Mutations in a helical minibinder against a cyanobacterial Tox-PL-2 domain-containing protein

The target is a Tox-PL-2 domain-containing protein from Cyanobacteriota, and the sequence used may be a single domain of it. The binder is a 75-residue minibinder.

Target sequence: MIETDFEIYLYLKIGGQLSTLSLDQSSLDEIREEIAKIASLYGVFQCVECSQAIKEFLTVKNVHGKQIKLDLERQDLPWSVIYDLRRQQQIATNGYHQGISITIDEQEIVFDNIDCSGVNRQEWLQNLTSPTLELGIGSFKIIEEEF

Starting binder sequence: LKKEYEWIKKELKKYAKRNGLSPELVDEAFKKFVKKHGFDPDDDDDDDDEQMDILTKIFFEVLPVIKKEIEKAKQ

Backbone model:
Amino acid sequence: MIETDFEIYLYLKIGGQLSTLSLDQSSLDEIREEIAKIASLYGVFQCVECSQAIKEFLTVKNVHGKQIKLDLERQDLPWSVIYDLRRQQQIATNGYHQGISITIDEQEIVFDNIDCSGVNRQEWLQNLTSPTLELGIGSFKIIEEEF
Amino acid sequence: LKKEYEWIKKELKKYAKRNGLSPELVDEAFKKFVKKHGFDPDDDDDDDDEQMDILTKIFFEVLPVIKKEIEKAKQ
């Protein structure tokens, strides 16, 4: 039984469709906001801790996603920096970075300690580079683990 | 940090040479941006991460200059 006049008012005003759309959309919006709050607690060089925290939150919520790990091939050491082009800053000095993706509206959105609010996977990958990649000497090894 | 600087400079010279550009132009471009940032590759000071970030920024300032010169040489 509906217990408040306010709940009845909302249901009647929108014909019930908003409750279905709002529930799905509210859940997605709430999940994205919480991921952003979690990710914002982690600084540069804390990608592992950030990804683990996001993954644990999503697991509790029964939301499936991917852990995406980038490993700069390092056969041409001594250089192992991963660089963020938009921010013009290094984000890794050991050639390793990771993020968490979920699918939203048929788009894979990646969250990490740098892009806390999430970015499209293609934009995420295009923004991360290294001097070795730009010179054609190496490549990112991409490892994805579903959860 | 001198090892990282000399290595990346050497690799960019190879890149320039592969694309028909004199590698001495790489030395000139690095010298300019090293001076601009006050970067000293012989400095063993405490914050290696900060110095690596500066060196990486220098690389990403030099690279477009070299790419532009390669394109000019091809036209």

The site on the target includes a loop bearing Leu77, Pro78 and Trp79, strand residues such as Tyr83, Gln88 and Gln90, and a partly helical stretch from Thr129 to Ile137. The binder meets this largely nonpolar surface with its helices 1 and 3. All structures and outcomes here come from computation, with no experimental measurement. Each candidate is built on the running best and compared with it.

1. F59W enlarges the binder's Phe59, which lies on helix 3 against the target's Pro131, Glu134 and Leu135. The mutation is predicted to diminish binding sharply. The tryptophan keeps Pro131 and Glu134, leaves Leu135 and reaches Trp79, Tyr83 and Ser130, while the binder's Met52 gains the target's Phe45. Touching more of the target need not mean fitting it better, and the indole is probably too bulky here. The starting design remains the running best.

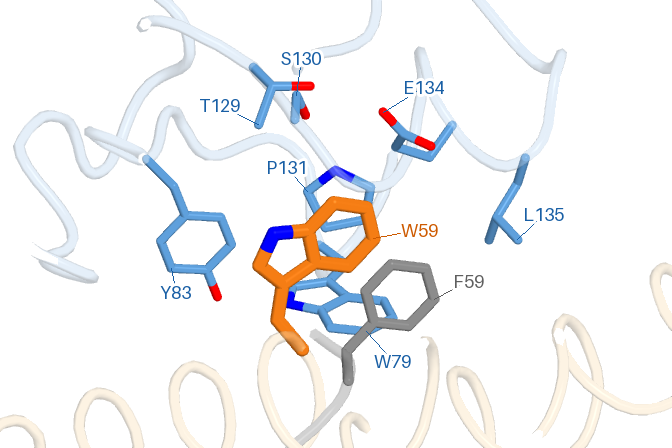
F59W near the target's Trp79, Tyr83, Pro131, Glu134 and Leu135, with the old side chain gray, the new one orange and target residues blue. These views use one predicted model apiece and draw its polar contacts as dashes; the text goes by what most predictions agree on, which may be fewer bonds.

2. T56W places a large aromatic group on helix 3, where the binder's Thr56 rests against the target's Tyr83 and Pro131. The candidate underperforms in silico and is dropped. Trp56 retains those neighbors, adds the target's Trp79, Val81 and Ser130, and forms a hydrogen bond to Gln90. A likely explanation is that its bulk keeps the helix from seating well, at a cost the new interactions do not repay.

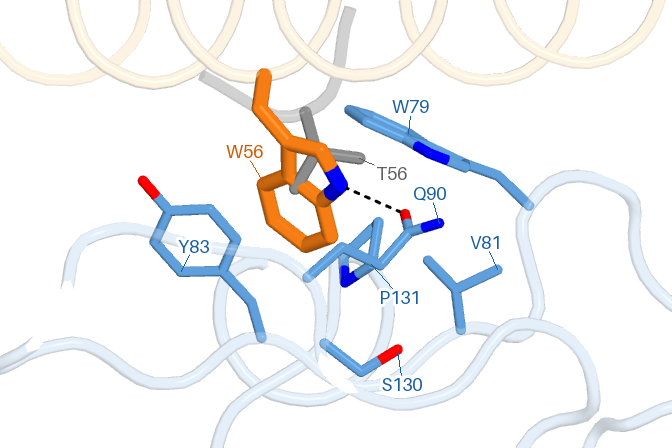
T56W with the target's Trp79, Val81, Tyr83, Gln90, Ser130 and Pro131.

3. T56S removes a methyl group from the same binder threonine, next to the target's Tyr83 and Pro131, and keeps its hydroxyl. The modelled interface improves. Ser56 touches only Tyr83, but elsewhere the binder's Leu12 now meets the target's Leu135, and its Met52 meets Phe45. Together with the tryptophan result, this suggests that space at position 56 is tight and that a small side chain lets the helices settle better. The candidate becomes the running best.

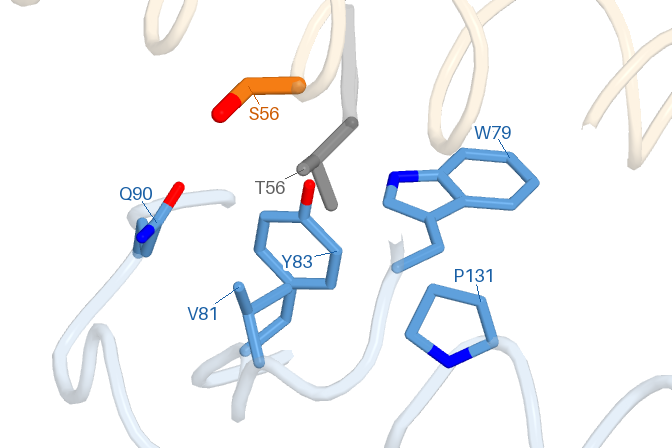
T56S with the target's Trp79, Val81, Tyr83, Gln90 and Pro131.

4. I8V and R18K both alter helix 1. The binder's Ile8 lies against the target's Trp79, and its Arg18 donates a hydrogen bond to the backbone of Leu135. Predicted binding is essentially unchanged. Val8 still reaches Trp79, whereas Lys18 makes no lasting contact with the target. The hydrogen bond therefore seems dispensable, although the two mutations could be offsetting each other. Neither is carried forward.

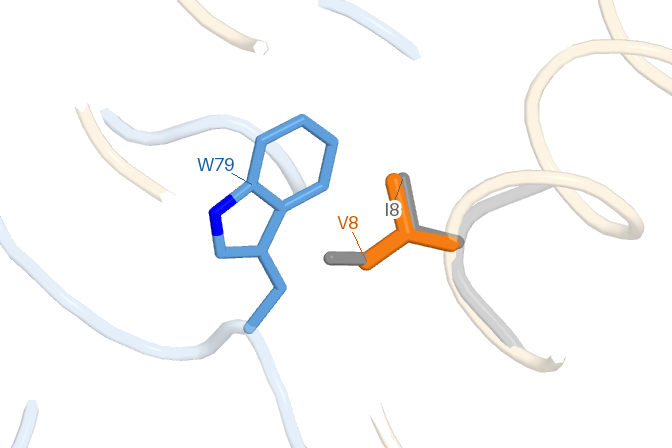
I8V beside the target's Trp79.

5. E11A and L12Q change adjacent residues of helix 1. The binder's Glu11 only grazes the target's Leu135 and Ile137, while its Leu12 sits against Leu135. The pair is expected to reduce affinity greatly. No reliable placement on the target emerges for this candidate, so its contacts cannot be read. Putting a polar amide in place of a leucine at a hydrophobic contact is a plausible cause, but a contribution from E11A cannot be excluded. Both mutations are discarded.

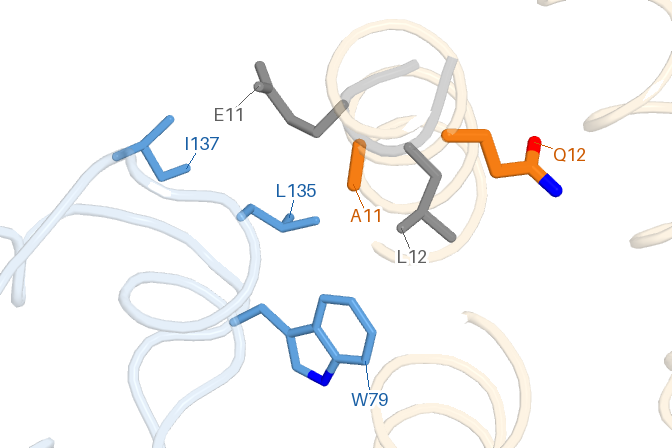
E11A and L12Q, overlaid on the earlier design's pose, with the target's Trp79, Leu135 and Ile137.

6. E4K reverses the charge of the binder's Glu4, which by now only brushes the target's Pro78, and L12F makes its Leu12, the neighbor of the target's Leu135, aromatic. This candidate outperforms the running best in silico and replaces it. Lys4 stays just as marginal at Pro78, while Phe12 keeps Leu135 and also reaches the target's Trp79. The ring may help by bridging these hydrophobic residues, and the lysine may suit the target's net negative charge. Neither mutation is tested alone, so the gain belongs to the pair, and both are carried forward.

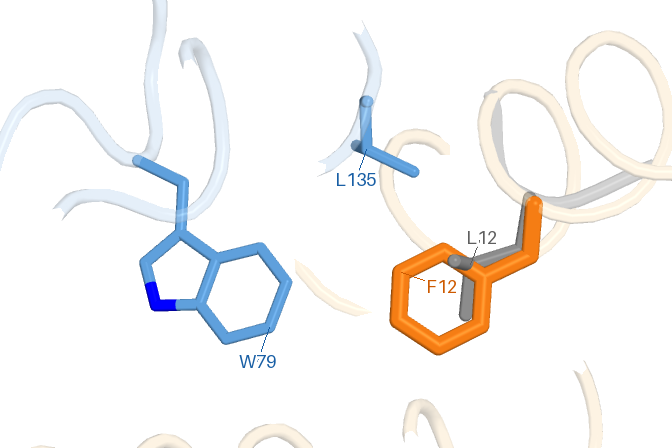
L12F with the target's Trp79 and Leu135.

7. I8L and Y15F are conservative changes on helix 1. The binder's Ile8 contacts the target's Trp79, and its Tyr15 contacts Leu135. The modelled interface deteriorates markedly. Both new side chains keep their partners, and the binder's Ser56 gains a hydrogen bond to the target's Tyr83. However, the binder's Trp7 loses the target's Ile137, Phe12 loses Trp79, and Met52 loses Phe45. A change in branching or a missing hydroxyl may thus disturb packing some distance away, though the responsible mutation cannot be singled out. The pair is not kept.

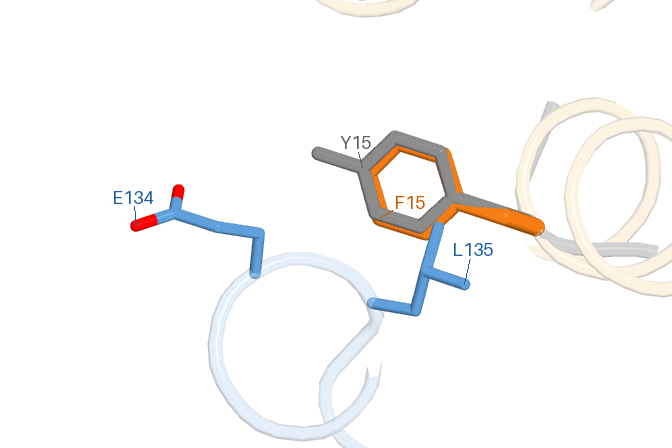
Y15F with the target's Glu134 and Leu135.

8. D53M and E71A remove two acidic side chains from helix 3. In the running best, neither Asp53 nor Glu71 of the binder is in steady contact with the target. The candidate performs about equally in silico. Met53 and Ala71 also stay clear of the target, so the added hydrophobic character presumably has nothing to act on. The running best is retained.

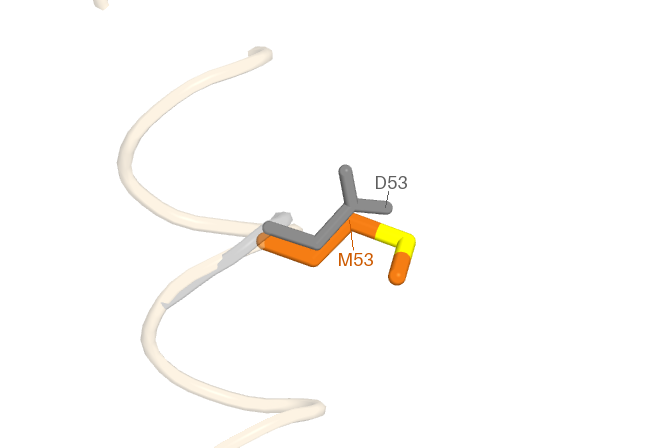
D53M, with no target residue close enough to be drawn.

9. K3A trims the binder's Lys3, near the start of helix 1. This lysine touched the target's Pro78 in the starting design but no longer does so consistently. The mutation is expected to leave affinity much as it was. Ala3 finds no partner either, which suggests that the position now lies outside the interface. It is not adopted.

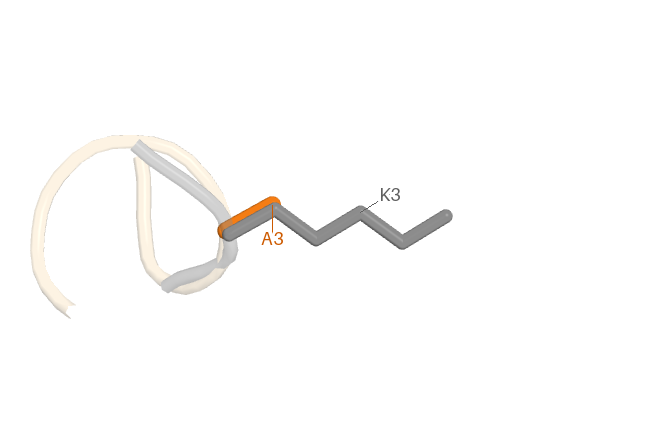
K3A, with no target residue near enough to appear.

10. K3A is now combined with K9R, which exchanges one positive side chain for another on helix 1. Neither of the binder's original lysines engages the target. The modelled interface holds level. Ala3 and Arg9 likewise make no persistent contact, and arginine's greater capacity for hydrogen bonding appears to go unused. The running best keeps both lysines.

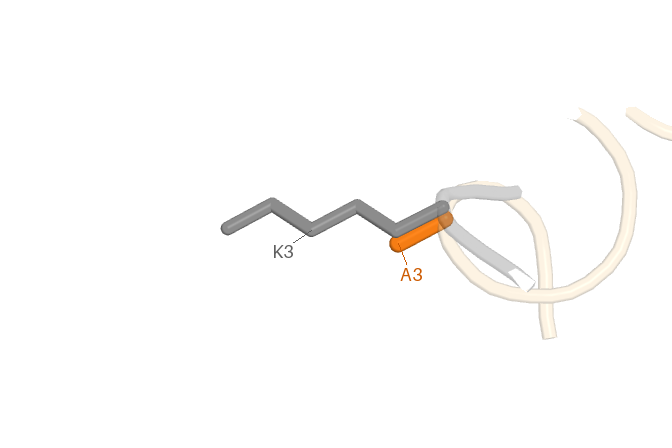
K3A, one of this candidate's two mutations, with no target residue in drawing range.

11. K9R is made alone, again replacing a binder lysine that has no regular partner on the target. No appreciable change in binding is predicted. Arg9 remains out of contact. With each mutation neutral by itself, the result of candidate 10 is unlikely to conceal opposing effects. K9R is not carried forward.

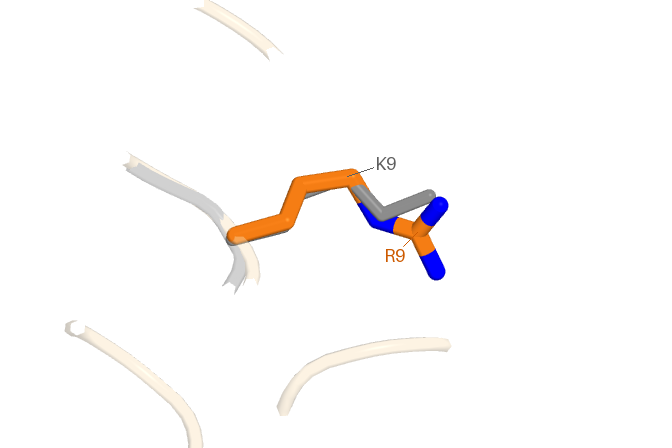
K9R, with no target residue close enough to be shown.

12. D53M is also made alone. The binder's Asp53 lay against the target's Gln90 in the starting design, a contact absent from the running best. In silico, the candidate is on a par with the running best, which stays in place. Met53 establishes no contact of its own. Comparison with candidate 8 implies that E71A also has little effect.

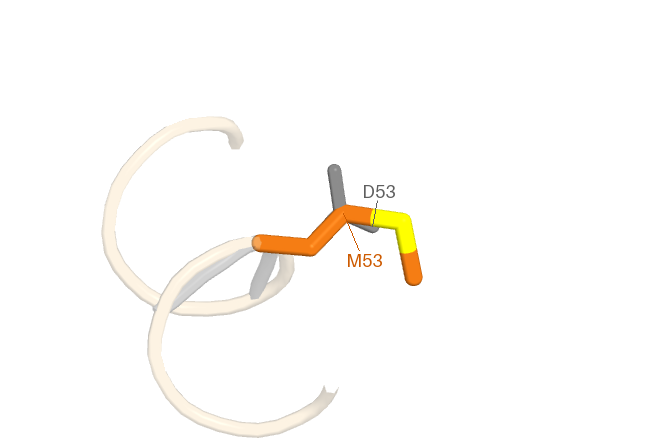
D53M as a single mutation, with no target residue near enough to be drawn.

13. I58H introduces a polar ring on helix 3, where the binder's Ile58 lies against the target's Trp79. The mutation is predicted to diminish binding severely. His58 fails to hold Trp79, and the binder shifts on the target. Its Lys4, Trp7 and Ile8 pick up the target's Pro78, Thr132 and Pro131, respectively, but Trp7 loses Ile137, Phe12 loses Trp79, and Met52 loses Phe45. The aliphatic isoleucine probably supports the hydrophobic cluster around Trp79 in a way that histidine cannot. Ile58 is retained.

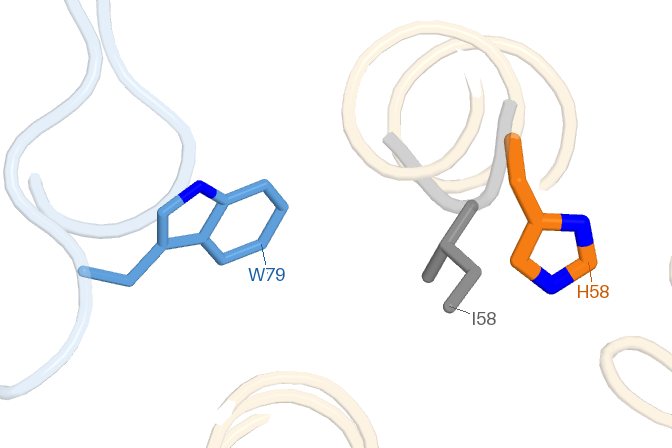
I58H beside the target's Trp79.

14. K31E reverses a charge on the binder's helix 2, where Lys31 has no sustained contact with the target. Expected affinity stays about the same. Glu31 is no more involved than the lysine, probably because this position lies away from the binding face. The running best is unchanged.

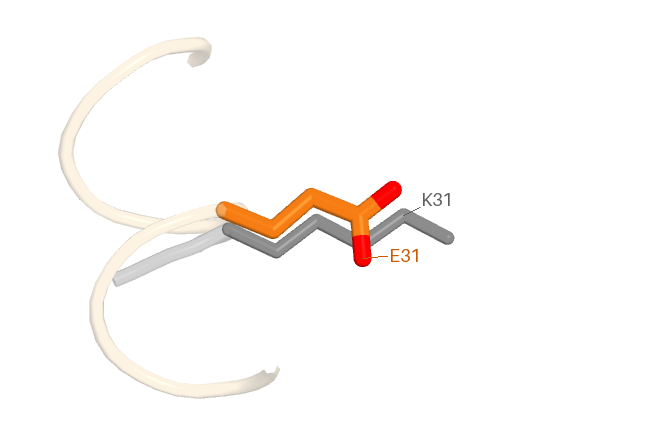
K31E, with no target residue within drawing distance.

15. F59W and F60Y enlarge adjacent rings on helix 3. In the running best, the binder's Phe59 is surrounded by the target's Trp79, Tyr83, Thr129, Ser130, Pro131 and Glu134, while its Phe60 meets Tyr83, Leu85 and Gln88. The candidate underperforms by a wide margin in silico and is set aside. Its bound arrangement is too uncertain for contacts to be assigned. F59W alone was strongly unfavorable in the starting design and could account for the loss, so the effect of the added hydroxyl at position 60 remains unknown.

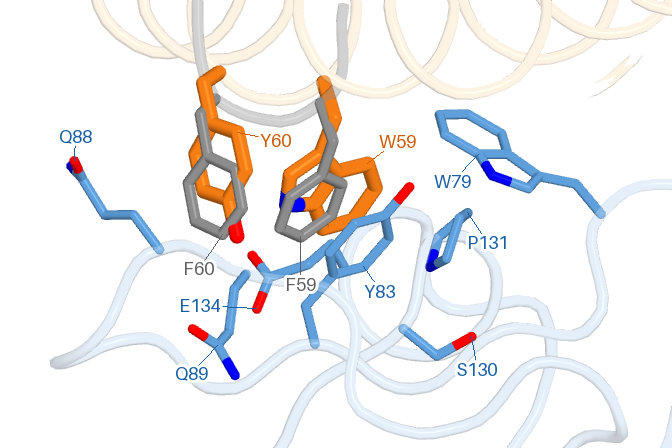
F59W and F60Y with the target's Trp79, Tyr83, Gln88, Gln89, Ser130, Pro131 and Glu134.

16. F59L puts a smaller, aliphatic side chain in place of the binder's Phe59, within the pocket lined by the target's Trp79, Tyr83, Thr129 to Pro131 and Glu134. The mutation is expected to reduce affinity drastically. Again, the model yields no dependable binding position. Since both a larger and a smaller hydrophobic residue fare badly, the pocket appears to be matched to the size and flat shape of a phenyl ring. Phe59 stays.

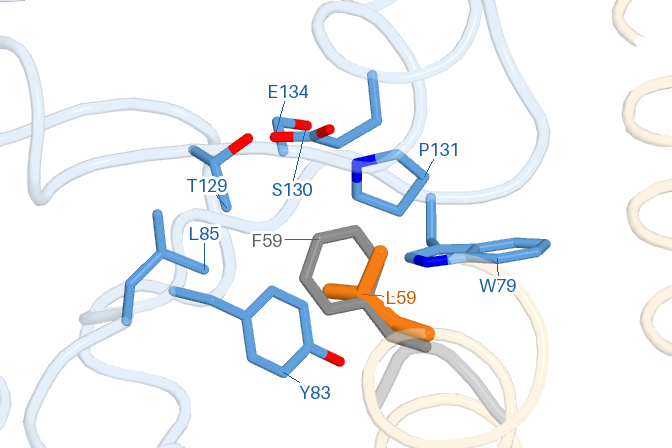
F59L with the target's Trp79, Tyr83, Leu85, Thr129, Ser130, Pro131 and Glu134.

17. K67Y replaces the binder's Lys67, which forms a salt bridge from helix 3 to the target's Glu134. The modelled interface deteriorates. Tyr67 has no positive charge to offer the carboxylate and makes no steady contact in its place. Loss of the ion pair is the likely cause, and the lysine is kept.

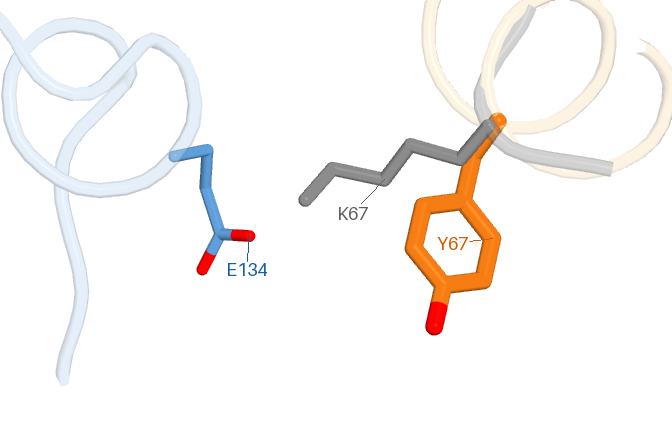
K67Y with the target's Glu134.

The best design overall is candidate 6, which carries E4K, L12F and T56S. It far outperforms the starting design in silico, and its interface is predicted with confidence.

Final binder sequence: LKKKYEWIKKEFKKYAKRNGLSPELVDEAFKKFVKKHGFDPDDDDDDDDEQMDILSKIFFEVLPVIKKEIEKAKQ

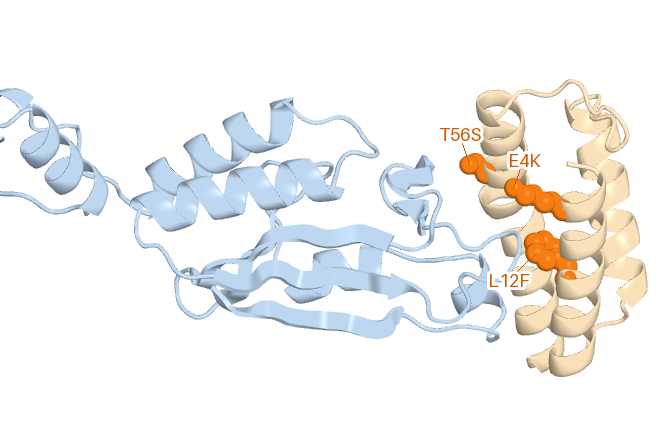
The whole final complex, with the target pale blue, the binder pale orange and the side chains that differ from the start as orange spheres.

For this target, the predictions favor a closely fitted hydrophobic face spanning two helices. The binder's Phe59 appears to anchor it, in the pocket by the target's Trp79, Tyr83 and Pro131. The binder's Trp7, Ile8, Phe12, Leu55 and Ile58 gather around Trp79, with Phe12 also joining Tyr15 at the target's Leu135. Phe12 is favored in combination with Lys4. The binder's Met52, Phe60 and Leu63 extend the face to the target's Phe45, Leu85 and Glu134, respectively, although none is varied alone.

The predictions also favor a small residue, serine, at binder position 56 beside the target's Tyr83, and a positive lysine at 67 opposite Glu134. They argue against tryptophan at 56 or 59, leucine at 59, histidine at 58, and the pairs E11A with L12Q and I8L with Y15F. The hydrogen bond from the binder's Arg18 seems optional, and the changes tried at positions 3, 9, 31, 53 and 71 make little difference to predicted binding.